# Variants of an antibody Fv against a HicB-like antitoxin domain protein

Target, a HicB-like antitoxin domain-containing protein from the Parcubacteria group: MAIQKHTKTNVLNLTLTVQVFKEGKYFVSYNPELKVASCGKNIDEAKEKLKEAISGFLKSAKAMNTLDEIMEEAGFSYKKHQWFTPDLLVMDRLSLAF

Starting Fv, heavy chain (HC) and light chain (LC): VH: EVQLVQSGAEVKKPGSSVKVSCKASGGSFSKYVISWVRQAPGQGLEWMGGIGTGLGTINYAQKFQGRVTITADESTSTAYMELSSLRSEDTAVYYCARKPYLDPENDYYSWGQGTLVTVSS VL: NFMLTQPHSVSESPGKTVTISCTRSSGRIRSKSLYWYQQRPGSAPTTVIYRGNKRPSGVPDRFSGSIDSSSNSASLTISGLKTEDEADYYCQSTDIRSNTLVFGGGTKLTVL

The site was largely helical. Target Ala63, Met64 and Thr66 offered a packing surface, Asn65 offered hydrogen bonds, and the acidic Asp68, Glu69 and Glu72 faced basic side chains of CDR-L1. Binder residues are marked HC or LC, and unmarked residues belong to the target. Numbering is sequential along each chain, without an antibody scheme. All structures and binding effects were computed rather than measured.

## 1. LC K32T/N99R

LC Lys32 formed a salt bridge with Asp68, and LC Asn99 grazed Ser60, Met64 and Thr66. The K32T/N99R variant was predicted to be less able to bind than the starting design. It could not be placed reliably on the target. The lost charge pair or the bulky arginine may have been responsible.

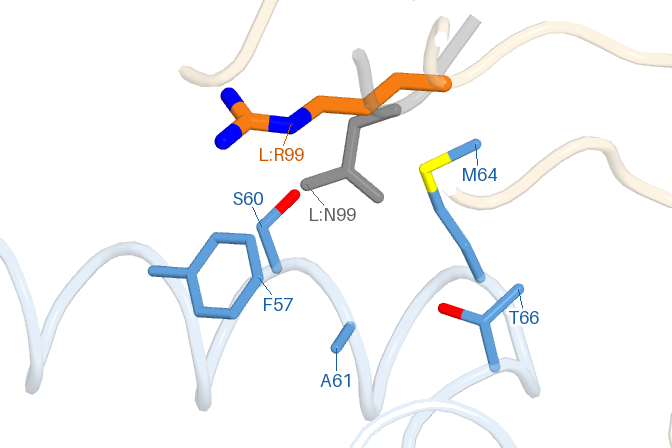
LC N99R near Phe57, Ser60 and Met64, with the old side chain gray, the new one orange and target residues blue. Here and below, any dashes link polar atoms that lie close in one sampled model; some don't hold up in repeat predictions, and the text doesn't count them.

## 2. LC T94S

LC Thr94, in CDR-L3, rested against Met64 and Thr66. In mutant T94S, predicted binding was diminished. No dependable binding geometry emerged, but serine keeps the hydroxyl and lacks the methyl group, suggesting that the methyl supplied useful packing.

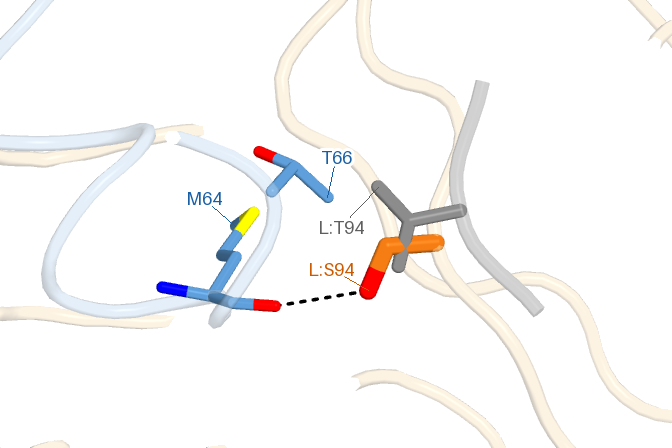
LC T94S beside Met64 and Thr66.

## 3. LC N99L

Leucine replaced LC Asn99, the CDR-L3 residue lying loosely against Ser60, Met64 and Thr66. Where N99L was made, modelled affinity was roughly preserved, and the starting design remained the best so far. Leucine packed against Phe57, Ser60 and Ala61, although these contacts brought no evident advantage.

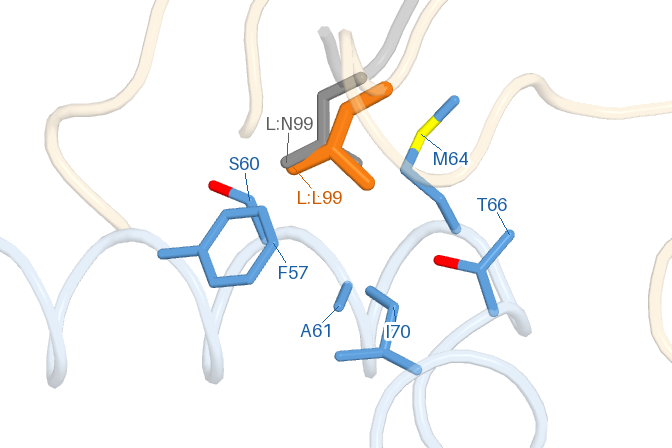
LC N99L with Phe57, Ser60, Ala61 and Met64.

## 4. HC D107S/LC I96A

HC Asp107, in CDR-H3, hydrogen-bonded to Asn65, while LC Ile96, in CDR-L3, lay against Thr66, Glu69 and Ile70. The D107S/I96A variant was expected to be far better able to bind, and became the best design so far.

HC Ser107 made no stable contact, whereas LC Ala96 kept the isoleucine's partners. CDR-H2 gained packing on Lys59, Lys62 and Ala63, while HC Val33 and HC Lys99 loosened from Ala63 and LC Arg24 lost its salt bridge to Glu69. Alanine may have eased crowding, or removing a carboxylate may have suited the acidic site. Neither change was tested alone.

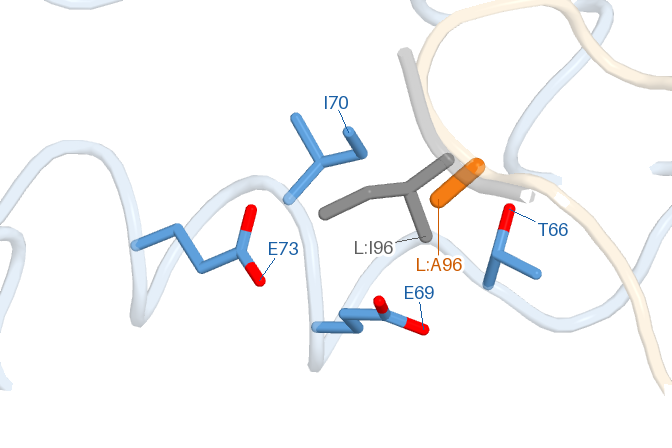
LC I96A beside Thr66, Glu69, Ile70 and Glu73.

## 5. HC Y101R

HC Tyr101, in CDR-H3, leaned on Ala63 and hydrogen-bonded through its backbone to Asn65. Mutant Y101R showed greatly diminished predicted binding relative to the best design so far. Its placement was uncertain, but a flexible, charged side chain probably substituted poorly for an aromatic ring against alanine.

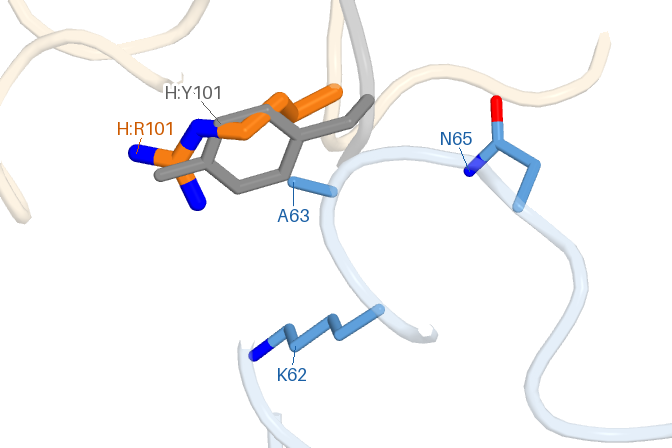
HC Y101R superimposed on the earlier design's pose, with Lys62, Ala63 and Asn65.

## 6. LC R30Y/N99L

LC Arg30, in CDR-L1, formed salt bridges with Glu69, Glu72 and Glu73, and LC Asn99 now rested on Ser60. Where R30Y/N99L was introduced, computed affinity slipped.

LC Tyr30 packed and hydrogen-bonded with Glu69 and Glu72 but could not pair with their charges. LC Leu99 reached Phe57, Ser60, Ala61 and Met64, while CDR-H2 lost contacts with Lys59 and Ser60. Since N99L alone had been neutral in the starting design, the missing arginine was the likelier cause.

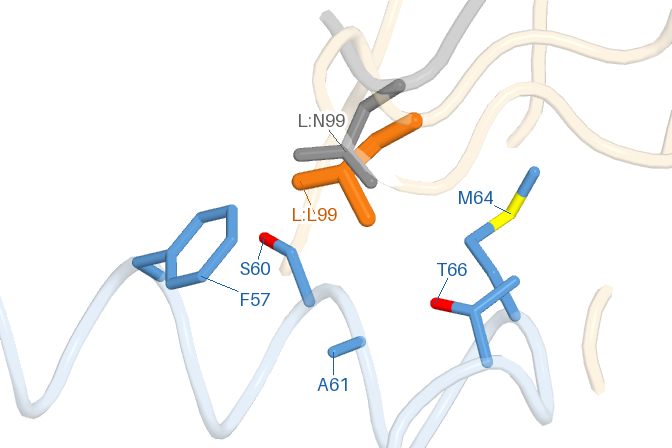
LC N99L in the double variant, with Phe57, Ser60, Ala61 and Met64.

## 7. HC V33W

HC Val33, in CDR-H1, only brushed Ala63 and Met64. The V33W variant was predicted to bind about as well as the best design so far and was not retained. Tryptophan pressed against both residues, but other contacts disappeared, including LC Lys32 with Asp68 and LC Leu101 with Met64. The gains and losses plausibly cancelled.

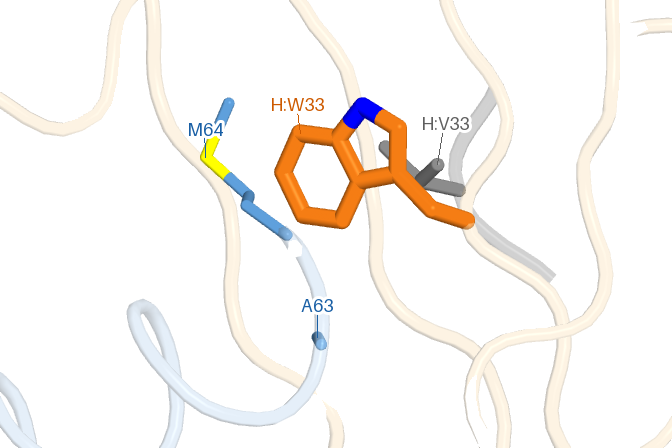
HC V33W beside Ala63 and Met64.

## 8. LC N99G

This change removed the side chain of LC Asn99, which lay against Ser60. For mutant N99G, modelled binding was diminished. Glycine made only glancing contact with Met64, and the Fv shifted, bringing HC Val33 and HC Lys99 onto Ala63 at the expense of CDR-H2 packing. An emptier, more flexible loop may have steadied the interface less well.

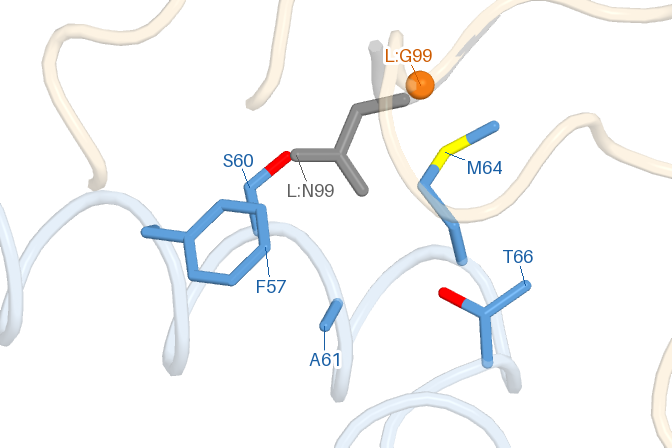
LC N99G near Phe57, Ser60 and Met64.

## 9. LC A96G

LC Ala96 nestled among Thr66, Glu69 and Ile70. With A96G, predicted affinity fell sharply. No reliable complex was obtained. Glycine presumably both removed the last side-chain packing at this position and loosened CDR-L3.

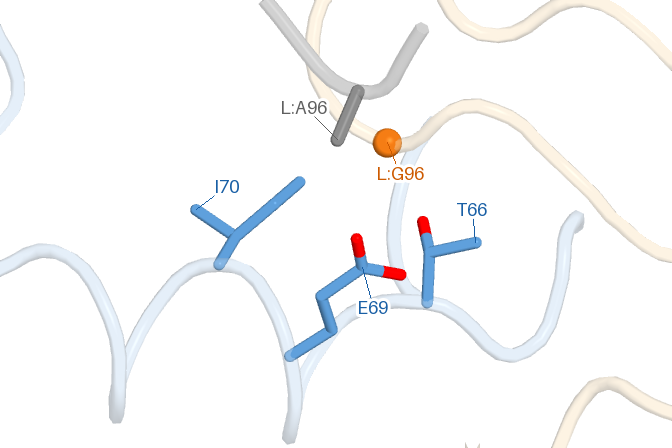
LC A96G with Thr66, Glu69 and Ile70.

## 10. LC R30I/R97K

LC Arg30 paired with Glu69, Glu72 and Glu73, and LC Arg97, in CDR-L3, hydrogen-bonded to the backbone of Leu34 and Lys35. The R30I/R97K variant was expected to be far less able to bind. Its contacts could not be assigned with confidence. Isoleucine cannot form salt bridges, and lysine offers fewer hydrogen-bond donors than arginine, so either change could have contributed.

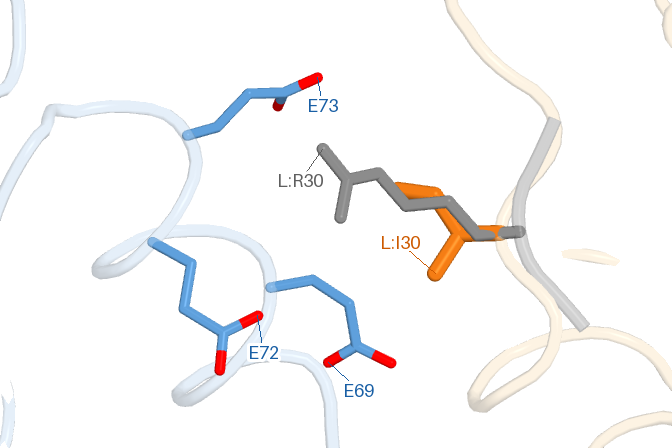
LC R30I opposite Glu69, Glu72 and Glu73.

## 11. HC K99E

HC Lys99, in CDR-H3, hydrogen-bonded to Asn65. In mutant K99E, computed binding was severely diminished, and the Fv found no well-defined position. Glutamate cannot replace lysine as a hydrogen-bond donor, and its negative charge probably suited this acidic site poorly.

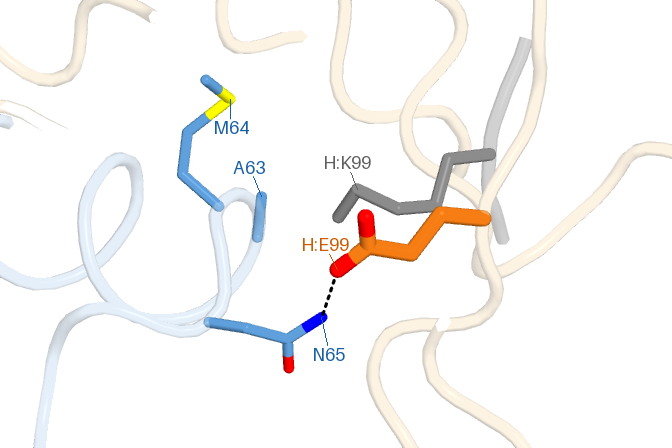
HC K99E near Ala63, Met64 and Asn65.

## 12. HC I58T

HC Ile58, in CDR-H2, had no persistent contact with the target. Where I58T was made, predicted affinity slipped. Threonine also stayed clear of the target, yet the Fv moved much as in variant 8, losing CDR-H2 packing on Lys59, Lys62 and Ala63. Direct contacts did not explain this, although the isoleucine may have supported the loop's shape.

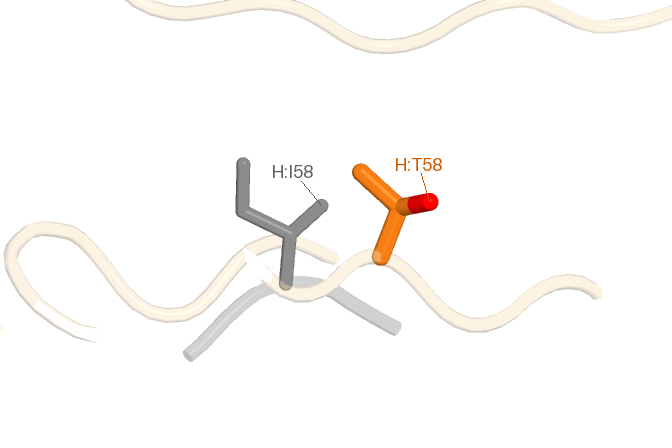
HC I58T, with no target residue close enough to be drawn.

## 13. LC R30G

LC Arg30, the partner of Glu69, Glu72 and Glu73, was here changed alone. The R30G variant was predicted to be much less able to bind. No trustworthy bound arrangement resulted. Together with the tyrosine and isoleucine variants, this suggested that the glutamate cluster favored a long, positively charged side chain.

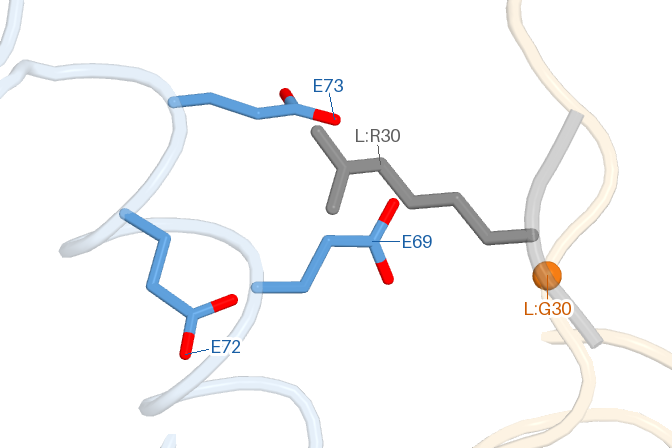
LC R30G opposite Glu69, Glu72 and Glu73.

## 14. LC N99Y

An aromatic ring replaced the small amide of LC Asn99, which sat against Ser60. Mutant N99Y showed strongly diminished modelled binding.

Tyrosine hydrogen-bonded to the Phe57 backbone and contacted Phe57, Ser60, Ala61 and Met64. Contacts also formed elsewhere with Ala63, Met64 and Asn65, but HC Leu55 lost its packing on Lys59, Lys62 and Ala63. The ring may have been too large to fit without displacing CDR-H2, despite its richer local contacts.

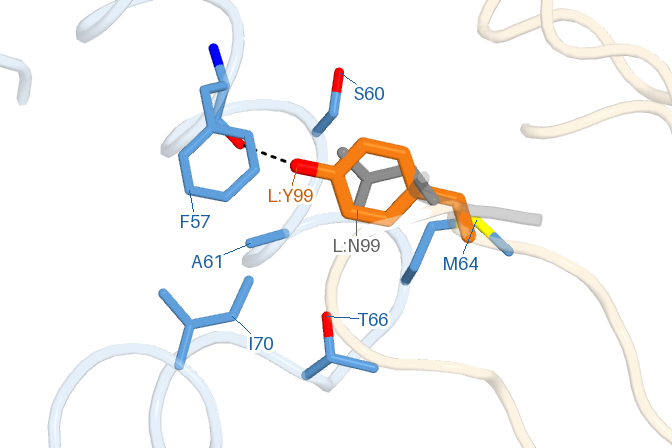
LC N99Y with Phe57, Ser60, Ala61 and Met64.

## 15. HC G52I

HC Gly52, in CDR-H2, scarcely reached Ala63. Where G52I was made, predicted affinity climbed, and this variant succeeded variant 4 as the best design so far.

Isoleucine covered Ser60, Ala63 and Met64. The Fv resettled, with HC Val33 against Ala63 and Met64 and HC Thr57 hydrogen-bonded to Ser60, while the CDR-H2 contacts gained in variant 4 were lost. The branched hydrophobic side chain probably filled a gap over the helix, outweighing those losses.

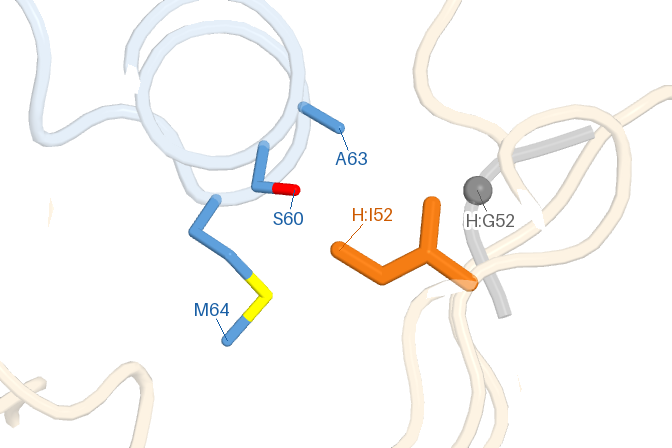
HC G52I beside Ser60, Ala63 and Met64.

## 16. LC N99L

In the design carrying HC Ile52, LC Asn99 only skimmed Ser60 and Met64. The N99L variant was expected to be better able to bind, and was carried forward.

Leucine packed against Phe57, Ser60, Ala61 and Met64, and HC Thr57 added packing on Ser60. The same change had been neutral in variant 3, so its value depended on the surrounding design. HC Ile52 and LC Leu99 both touched Ser60 and Met64 and may have formed a continuous nonpolar surface.

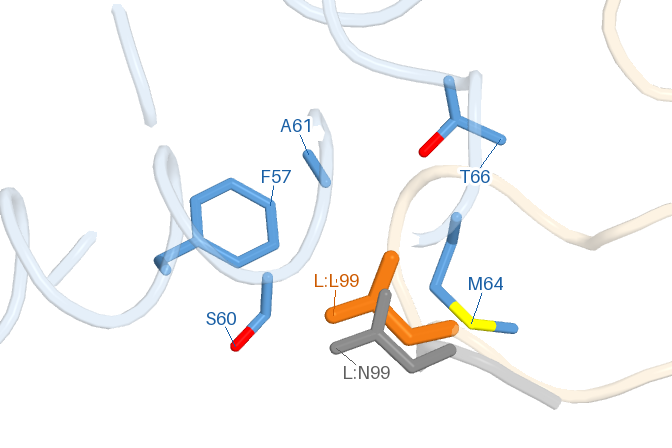
LC N99L near Phe57, Ser60, Ala61, Met64 and Thr66.

## 17. LC R51L

LC Arg51, in CDR-L2, had hydrogen-bonded to Asn65 in the starting design but now touched it only lightly. In mutant R51L, computed binding was essentially preserved, and the change was not kept. Leucine was similarly marginal to Asn65, suggesting that this position contributed little in this setting.

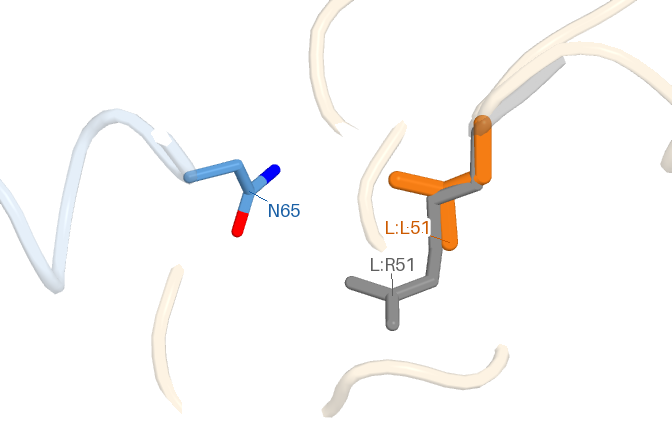
LC R51L near Asn65.

## 18. HC I52N

HC Ile52 lay across Ser60, Ala63 and Met64. With I52N, modelled affinity dropped steeply. Asparagine kept only a faint contact with Ala63, and packing was lost between HC Val33 and Ala63 and between HC Thr57 and Ser60. Because asparagine is broadly similar in size but polar, the position appeared to need hydrophobic character as well as bulk.

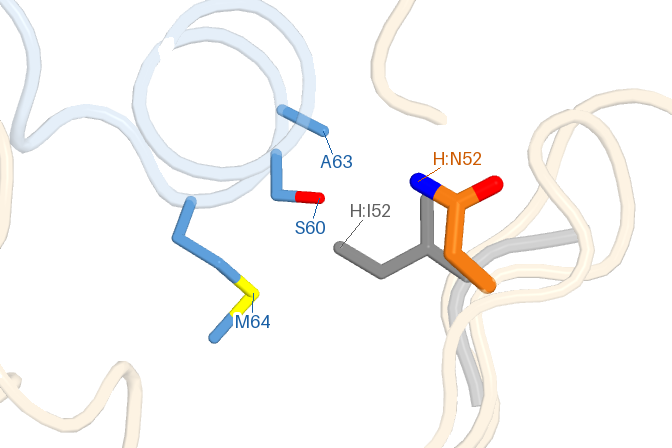
HC I52N beside Ser60, Ala63 and Met64.

## Final design and preferences of the site

The best design overall was variant 16, carrying HC G52I/D107S and LC I96A/N99L. It was predicted to bind far better than the starting Fv, and its interface was modelled with moderate confidence.

Final sequence: VH: EVQLVQSGAEVKKPGSSVKVSCKASGGSFSKYVISWVRQAPGQGLEWMGGIITGLGTINYAQKFQGRVTITADESTSTAYMELSSLRSEDTAVYYCARKPYLDPENSYYSWGQGTLVTVSS VL: NFMLTQPHSVSESPGKTVTISCTRSSGRIRSKSLYWYQQRPGSAPTTVIYRGNKRPSGVPDRFSGSIDSSSNSASLTISGLKTEDEADYYCQSTDARSLTLVFGGGTKLTVL

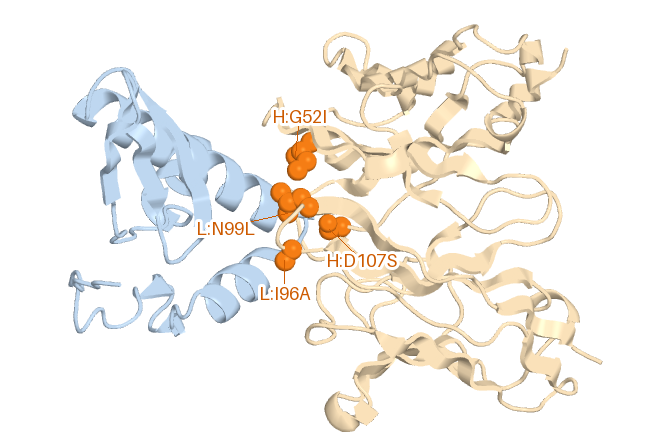
The final complex, with the target pale blue, the binder pale orange and side chains that differ from the start as orange spheres.

The predictions favored medium-sized aliphatic side chains over the target helix from Phe57 to Met64: isoleucine at HC 52 and, alongside it, leucine at LC 99. Nearby, they favored the aromatic HC Tyr101 against Ala63 and the methyl-bearing LC Thr94 and LC Ala96 against Thr66. The advantage of LC Ala96 over isoleucine was seen only together with HC D107S.

They also favored positive side chains, with LC Arg30 facing the glutamate cluster and HC Lys99 donating a hydrogen bond around Ala63 and Asn65. Support for LC Lys32 and LC Arg97 was weaker, since each was changed only in combination. HC 33 and LC 51 tolerated the replacements tried.

The changes to avoid, on these predictions, were loss of positive charge at LC 30, charge reversal at HC 99, a polar residue such as asparagine at HC 52, arginine at HC 101, glycine or tyrosine at LC 99, and trimming of LC Thr94, LC Ala96 or the non-contacting HC Ile58.